The target is arginine--tRNA ligase from a Candidatus Bathyarchaeota archaeon, possibly a single domain of it: MKESIAERISISAVRYAMLSVEAVKSTNFVWDRALNFEANSAPFINYAYTRGLGILKKLGKLERPTTFDRLNEPVEQNLILSLARFPETFARSAEELNPTLLCLYANQVAQRFHEFYEKSDISHLADEKLKLQRAALVEASSTVLKSVVSLLGFELAERM

The starting design is a 64-residue minibinder: MKLTPEEQEEGNRLIEKIMRALNNPKAELPTDDELDRFAELAEKSGKKKLKYYAVGSADWFKQL

The two are predicted to dock like this:
């Protein structure tokens, strides 16, 4: 049986207890910065997610692109790279018992998505191939943000 | 700076692999070396790049 990264990071009673202890100890060291980050970043992250969902809802059901050869803009490539590092960031956060890495990651993804959104047309784009490819990038962004927010909600519930 | 035709094709293959992995949970994940190579090619191809940093690095913290 092959273990996925998600299975290695799955929540168990023992791991949950360890995360609670480590979060309390490490939060005394970095929490002033993390609290300001979370208080200022949550609306920012949530807005990126709702923007993405709004685009996907407006576009409706689209075929999956067969290629991704038109995603050549810097804002696209920066977002693609950030999304691609999700498995590594997740594994590192779990191994280090450091949920702040996920908060910082979610903020970076949201920032890169906002930059992409502001500079890129999707809904009215005449180039159908680019439209499909950008829509796939929006879908991937929304999936990653939803996944990270879900994990952060678990971490926030631990502290409350 | 412009990518050579060979570099452009390499970048296209890397984008394909990354996007397939993001959109298909059964797709092969890119390796760290492949992600580093993609970042290198993206930086070479652009002149006014948005900065990107490894999550948690010193430079990453500066943009918060």
């Amino acid at each position: 049986m092959k273990e996925s990264i998600a299975e290695r990071i799955s929540i168990s009673a023992v791991r949950y207890a360890m995360l609670s202890v480590e979060a309390v100890k490490s939060t005394n060291f970095v929490w002033d910065r993390a609290l300001n980050f979370e208080a200022n970043s949550a609306p920012f992250i949530n807005y990126a997610y709702t923007r993405g969902l709004g685009i996907l809802k407006k576009l409706g059901k689209l075929e999956r692109p067969t290629t991704f050869d038109r995603l050549n803009e810097p804002v696209e490539q920066n977002l693609i790279l950030s999304l691609a590092r999700f498995p590594e960031t997740f594994a590192r956060s779990a191994e280090e018992l450091n949920p702040t890495l996920l908060c910082l990651y979610a903020n970076q993804v949201a920032q890169r998505f906002h930059e992409f959104y502001e500079k890129s047309d999707i809904s009215h784009l005449a180039d159908e191939k680019l439209k499909l490819q950008r829509a796939a990038l929006v879908e991937a962004s929304s999936t990653v943000l939803k996944s990270v927010v879900s994990l952060l909600g678990f971490e926030l519930a631990e502290r409350m | 700076m412009k990518l050579t035709p060979e570099e452009q094709e390499e970048g296209n293959r890397l984008i394909e692999k990354i996007m397939r992995a993001l959109n298909n949970p059964k797709a092969e994940l890119p390796t760290d070396d492949e992600l580093d190579r993609f970042a290198e090619l993206a930086e070479k191809s652009g002149k006014k790049k948005l900065k990107y940093y490894a999550v948690g690095s010193a430079d990453w913290f500066k943009q918060l």

The site is a mostly helical face of the target, bordered by a loop running from R64 to L71. It mixes nonpolar residues such as F68, I80, L81, A84 and L104 with polar and charged ones such as Q77, R85 and E88. All structures and binding effects described here are computed predictions, and none is a measurement. Every substitution is in the binder, and each mutant is built on and compared with the working design, the best so far. Initially that is the starting design, which the model cannot dock with confidence.

E16K/L22W/V55Y is less likely to bind, by the model. It reverses a charge and adds a bulky ring in the binder's first helix, and puts another ring in a loop. Neither design has a reliable pose, so contacts cannot explain the decline, and no single substitution can be blamed.

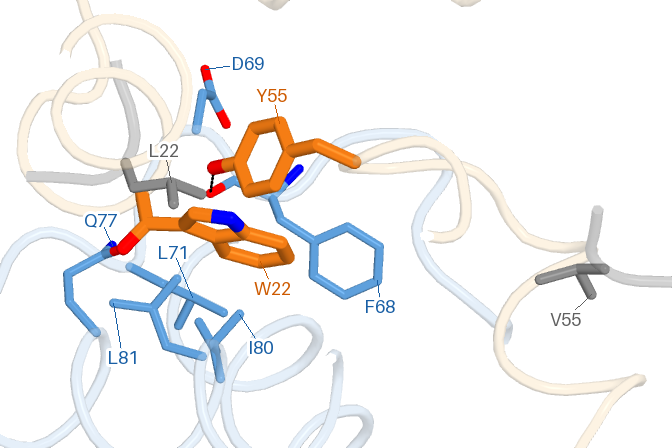
L22W and V55Y near target F68, L71, I80 and L81, with the old binder laid onto the new pose; old side chains are gray, new ones orange and target residues blue. Each close-up shows one of several predicted models, with close polar atoms joined by dashes; only those that persist from model to model count as bonds in the text.

F38N also lowers the predicted chance of binding. A large aromatic side chain in the second helix becomes a small polar one. Losing nonpolar surface could matter, but the placement stays too uncertain to tell.

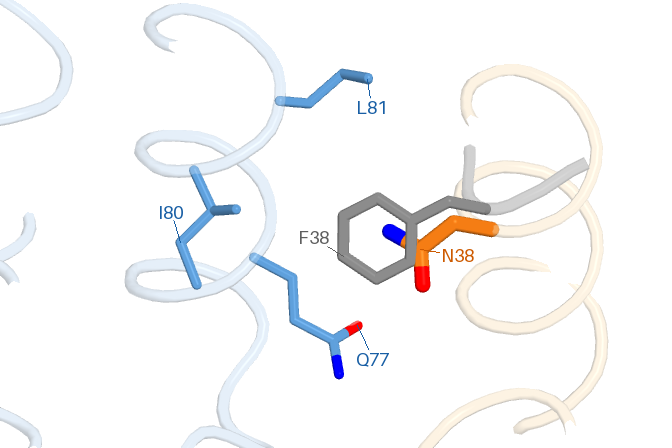
F38N with target Q77, I80 and L81.

With L22R, binding is again less likely in the model. A long, charged side chain replaces a leucine in the first helix, and there is still no dependable interface from which to read a cause.

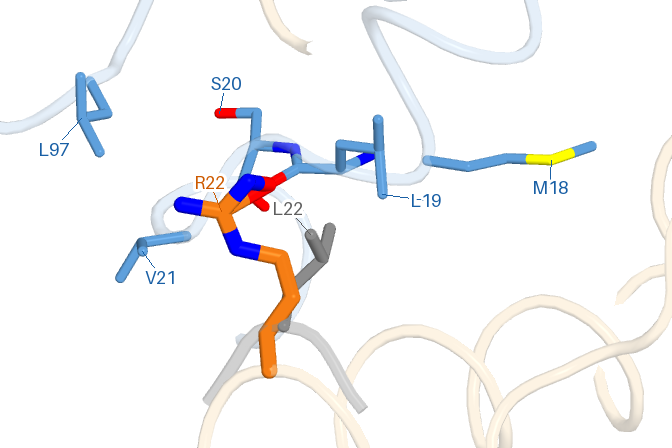
L22R with target M18, L19, S20, V21 and L97, the old binder laid onto the new pose.

L35V is far more likely to bind, by the model, and becomes the working design. The binder now docks convincingly, with V35 in its second helix resting against target A84 and R85. Valine is shorter than leucine and branches nearer the backbone, so it may let the helix settle close to the target. That is an inference, since there is no trustworthy leucine pose to compare.

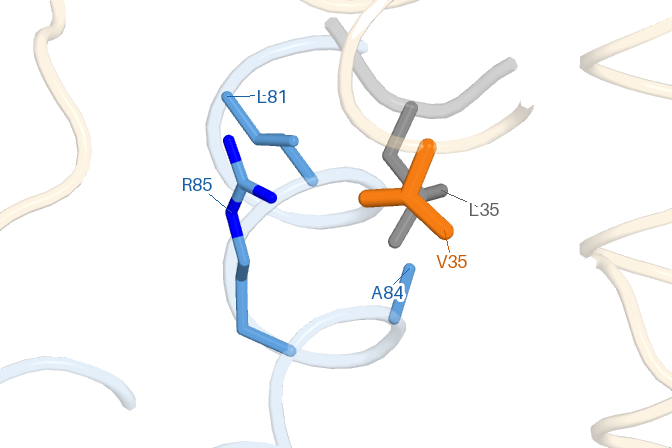
L35V with target L81, A84 and R85.

N12L/E16A/F38I makes predicted binding far less likely, and the docking becomes uncertain again. Binder N12 only grazed target N72, but E16 lay against target T67 and F68 and hydrogen-bonded to the backbone of F68 and D69. Binder F38 covered target Q77, I80 and L81. Alanine cannot make those side-chain hydrogen bonds and isoleucine offers less surface than a ring, though these effects cannot be separated.

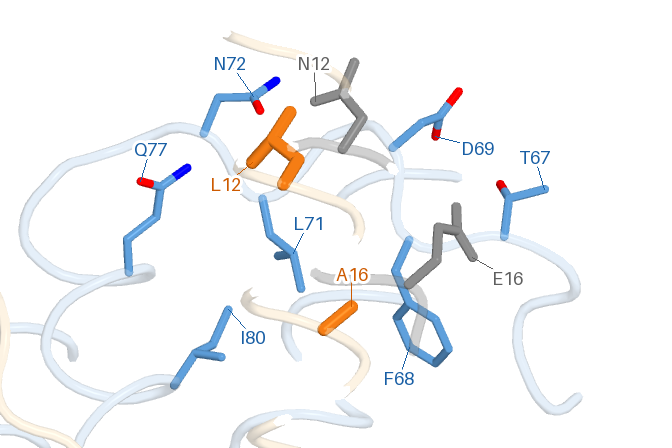
N12L and E16A with target T67, F68, D69 and N72, the mutant laid onto the earlier design's pose.

V35G sharply reduces the modelled likelihood of binding. Glycine leaves no side chain to meet target A84 and R85, and it tends to destabilize helices. Either effect could explain why the model can no longer place the binder reliably.

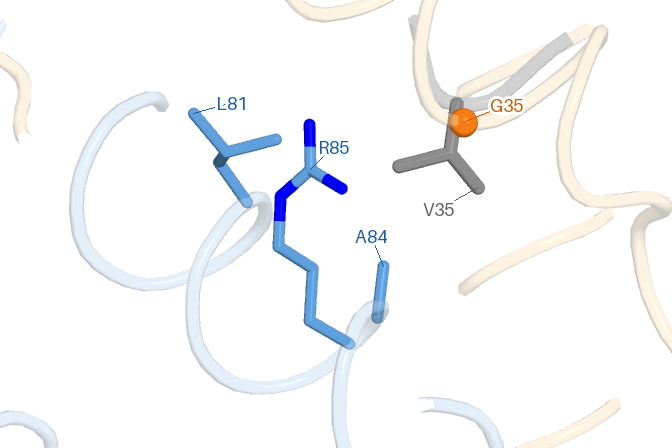
V35G with target L81, A84 and R85.

The model rates G56V far less likely to bind. The loop glycine made only glancing contact with target L101, yet valine there leaves no dependable pose. So slight a contact does not explain the result; the loop may need glycine's backbone freedom or lack room for a side chain.

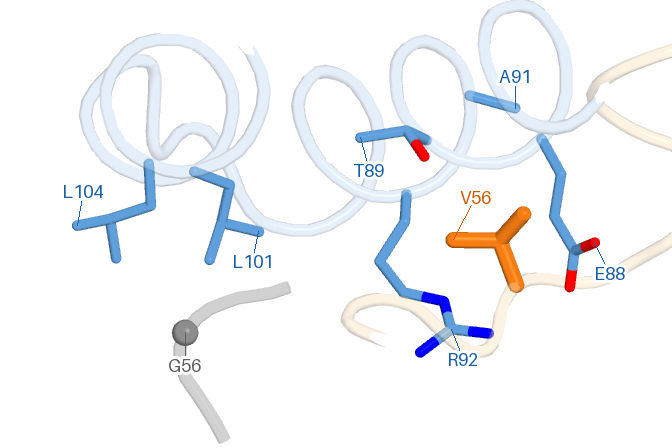
G56V with target T89, R92, L101 and L104, the mutant laid onto the earlier design's pose.

For M19R, predicted binding is much less likely. Binder M19, in the first helix, sat among target F68, L71, I80, A136 and L137, an entirely nonpolar group well suited to a flexible methionine. Arginine would probably have to bury its charge there without a partner, and the mutant has no reliable placement.

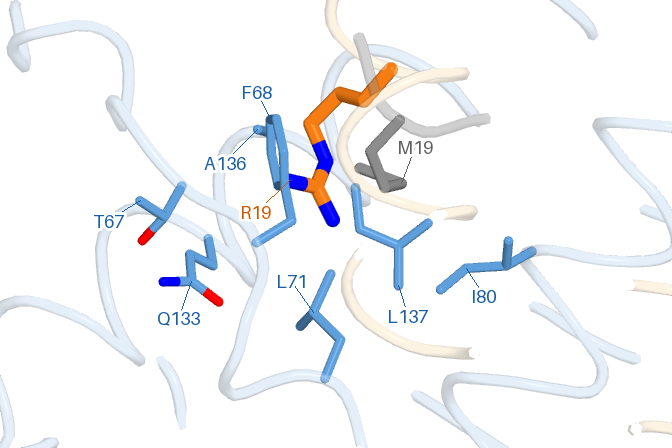
M19R with target F68, L71, I80, A136 and L137, the mutant laid onto the earlier design's pose.

L22A is much less likely to bind, according to the model. The leucine packed against target L83 and A140, whereas alanine just brushes A140. The binder shifts, bringing its Y52 against target Q108, but its I15, R20 and K47 lose their packing on target Q77, F68 and P74, respectively. Leucine seems to help seat the first helix. Given the earlier result with arginine, length alone is unlikely to be enough.

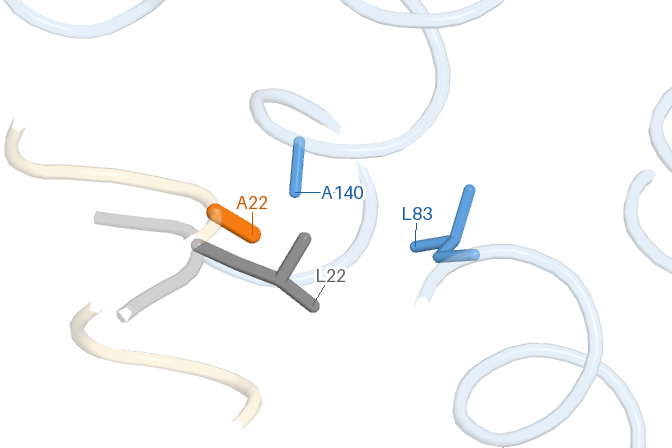
L22A with target L83 and A140.

N23K brings a large drop in the predicted likelihood of binding. The lysine forms a salt bridge with target E139, but the backbone hydrogen bond between this position and target R64 disappears. Binder I15 also leaves target Q77, and binder R20 leaves target F68. A salt bridge at the edge of the site apparently cannot repay that disturbance of the first helix.

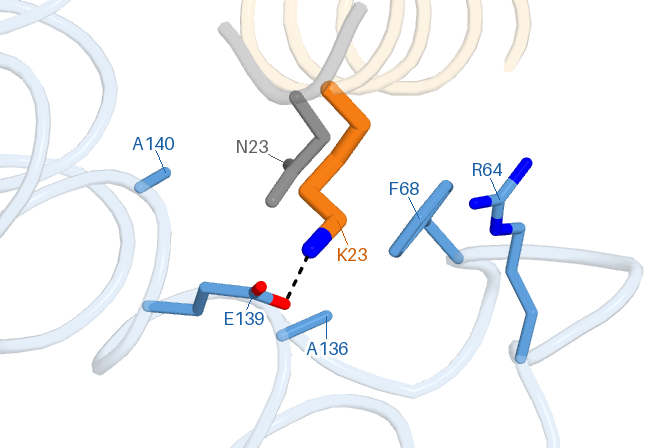
N23K with target R64, E139 and A140.

By the model, E16M is far less likely to bind. Methionine packs along target T66, T67 and F68 but cannot reproduce glutamate's hydrogen bonds to the backbone of F68 and D69. Binder I15 trades target Q77 for F68, binder M19 loses target L71, and binder R20 loses its hydrogen bond to the target's T66 backbone. In this pose, polar attachment to the target loop appears to be worth more than extra packing.

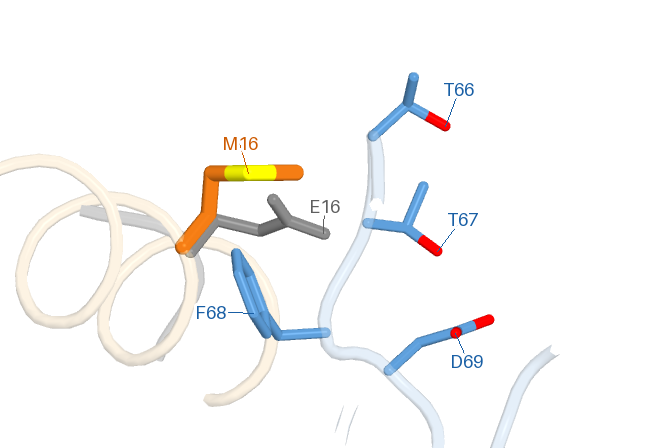
E16M with target T66, T67, F68 and D69.

F38Y is more likely to bind, by the model, and joins L35V in the working design. Tyrosine keeps the ring against target I80 and L81 while giving up Q77, and the pose shifts. Binder I15 moves from target Q77 into the nonpolar group of F68, L71 and I80. In exchange, binder I18 leaves target I80, and binder E16 loses its hydrogen bond to the target's F68 backbone. No hydrogen bond to the target is seen for the new hydroxyl, so the gain may come from the better seating of I15.

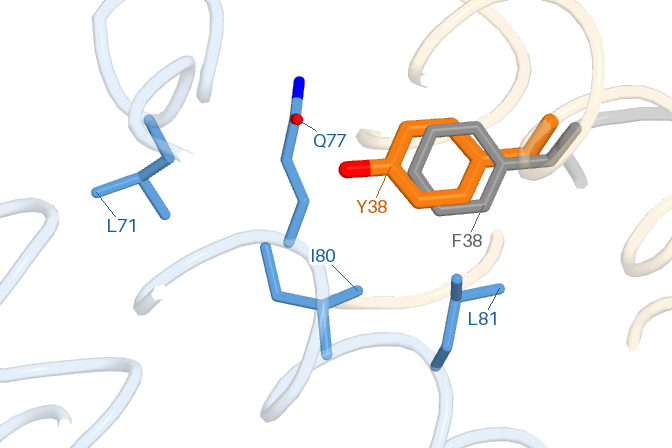
F38Y with target L71, Q77, I80 and L81.

M19R/Y52F/L64H leaves the binder far less likely to bind in the model, with no reliable pose. Binder M19 was packed against target F68, A136 and L137, and binder Y52 against target L81, S82 and R85. The binder's terminal L64 had no consistent contact. M19R was very damaging alone and could account for this result, so little can be concluded about the other two substitutions.

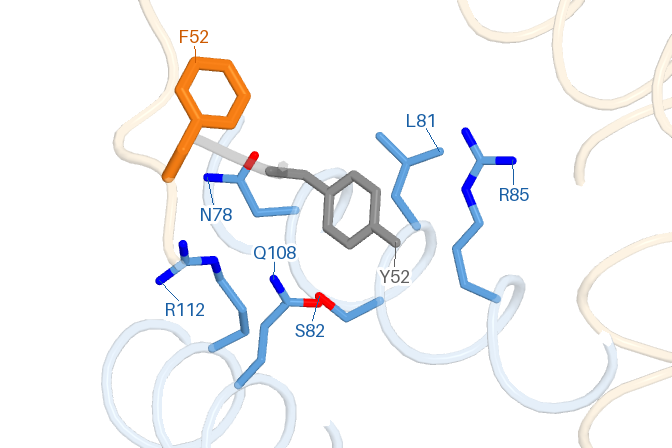
Y52F with target L81, S82 and R85, the mutant laid onto the earlier design's pose.

V35A makes binding far less likely, as modelled. Valine's packing on target A84 and R85 dwindles to light contact with those residues and L81. Alanine is a good helix former, which points to lost packing as the cause. With leucine, alanine and glycine all faring much worse than valine, the position appears to need a close match in size and shape.

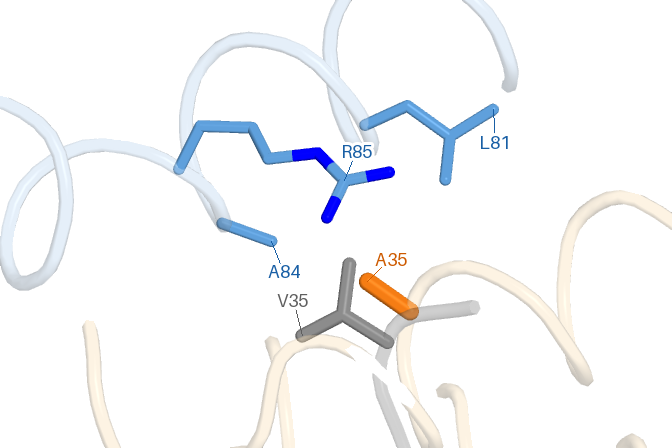
V35A with target L81, A84 and R85.

Y53T leaves the predicted chance of binding about the same and is not kept. This loop position hydrogen-bonds to target Q108 through its backbone, which threonine does equally well, and binder V55 picks up packing on Q108. The tyrosine ring seems dispensable.

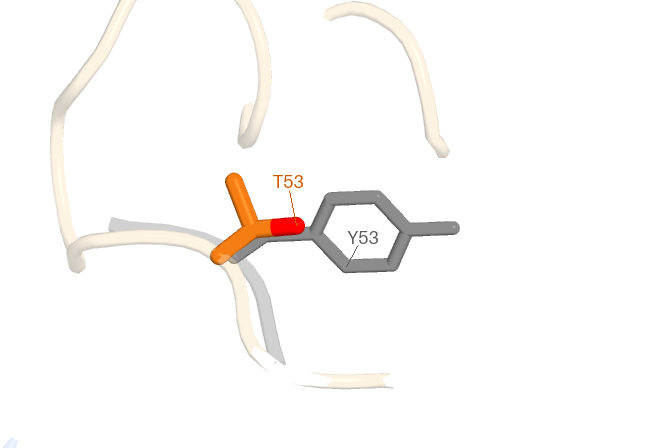
Y53T, with no target residue close enough to be drawn.

V55Y, now on its own, is about as likely to bind as the working design, by the model. Valine packed on target L104 and Y105 and made a backbone hydrogen bond to R92. Tyrosine instead lies against target T89, R92 and L101 and hydrogen-bonds to E96. Binder Q63 gains a hydrogen bond to target Q108, while binder I18, L29 and Y52 lose target A84, P87 and S82, respectively. The exchanges seem to cancel, and valine stays.

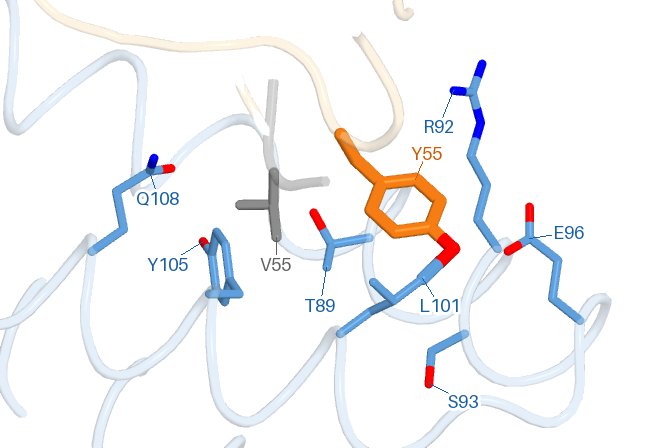
V55Y with target T89, R92, E96, L101 and Y105.

N23L/A39Q/K47N raises the modelled likelihood of binding, and all three substitutions enter the working design. Binder L23 preserves the backbone hydrogen bond and packing with target R64, and extends the packing to E139 and A140. Lysine at this position had lost that bond. Binder Q39, in the second helix, keeps alanine's contact with target L81 and adds a hydrogen bond to R85. In the binder's loop, K47 had no lasting contact, while N47 packs on target P74 and hydrogen-bonds to Q77 and N78.

Elsewhere, binder N12 gains target D69 and binder L50 gains target L81. Binder L29 and Y52 lose target P87 and L81, respectively, and binder K51 loses its backbone hydrogen bond to target N78. Each substitution adds plausible contacts, but none can be credited separately.

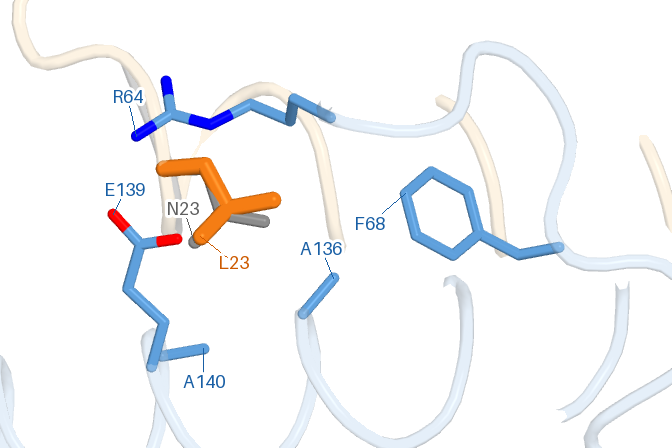
N23L with target R64, E139 and A140.

E16V/S45E/W60F makes no clear difference to predicted binding and is set aside. By now binder E16 only packs on target T67, which may explain why replacing it is tolerated here, although valine merely skims T66, T67 and F68. Binder E45 loses serine's faint contact with target Q77, and binder F60, in the third helix, keeps target L104 and adds Q108. Gains elsewhere, including binder L50 on target P74, come with losses such as binder I15 on target L71.

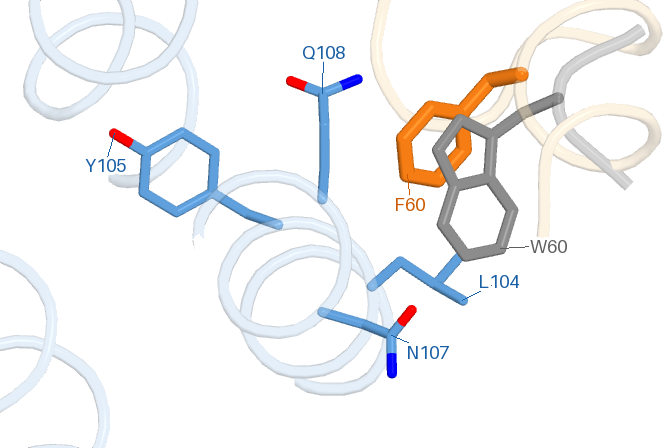
W60F with target L104, Y105, N107 and Q108.

D32E/K51D/W60F is neither more nor less likely to bind, by the model, and is not carried forward. Glutamate at binder position 32 adds packing on target E88 but, like aspartate, puts one negative charge beside another. Binder position 51 only grazes target R112 with either charge, and binder F60 maintains the contact with target L104. New backbone hydrogen bonds from binder Y53 to target Q108 and binder G56 to target R92 bring no evident net benefit.

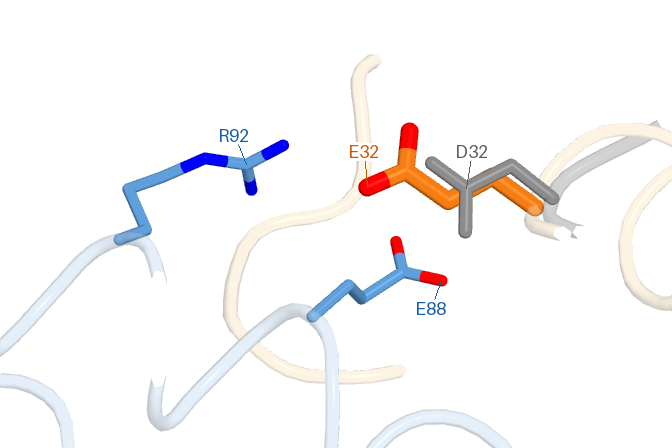
D32E with target E88 and R92.

The best design overall is N23L/L35V/F38Y/A39Q/K47N, which has a confidently modelled interface and is predicted to be far more likely to bind than the start: MKLTPEEQEEGNRLIEKIMRALLNPKAELPTDDEVDRYQELAEKSGNKKLKYYAVGSADWFKQL

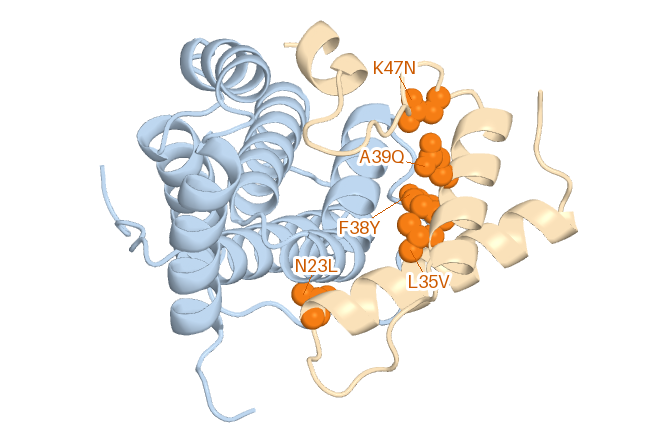
The whole final complex, with the target pale blue, the binder pale orange and the side chains that differ from the start as orange spheres.

The predictions favor a closely fitted nonpolar core made by the binder's first two helices. Binder I15 and M19 cover the patch around target F68, L71, I80, A136 and L137, and binder L22 reaches target L83 and A140. Position 35 does best with valine against target A84 and R85, and position 38 with an aromatic ring, preferably tyrosine, over target I80 and L81.

Around that core, the model favors L23 beside target R64, Q39 hydrogen-bonding to target R85, and N47 to target Q77 and N78, with the caveat that these were only tested together. Binder D36 also forms a salt bridge with target R85, and binder V55, W60 and F61 cover target L104. Positions 53, 55 and 60 tolerate the alternatives tried. The like-charge pairing of binder D32 with target E88 remains, and removing that charge is untested.

The predictions argue against arginine at binder positions 19 or 22, lysine at 23, shrinking L22 or V35, and replacing G56 with valine. They also favor keeping binder E16 in any pose where it hydrogen-bonds to the backbone of the target's loop.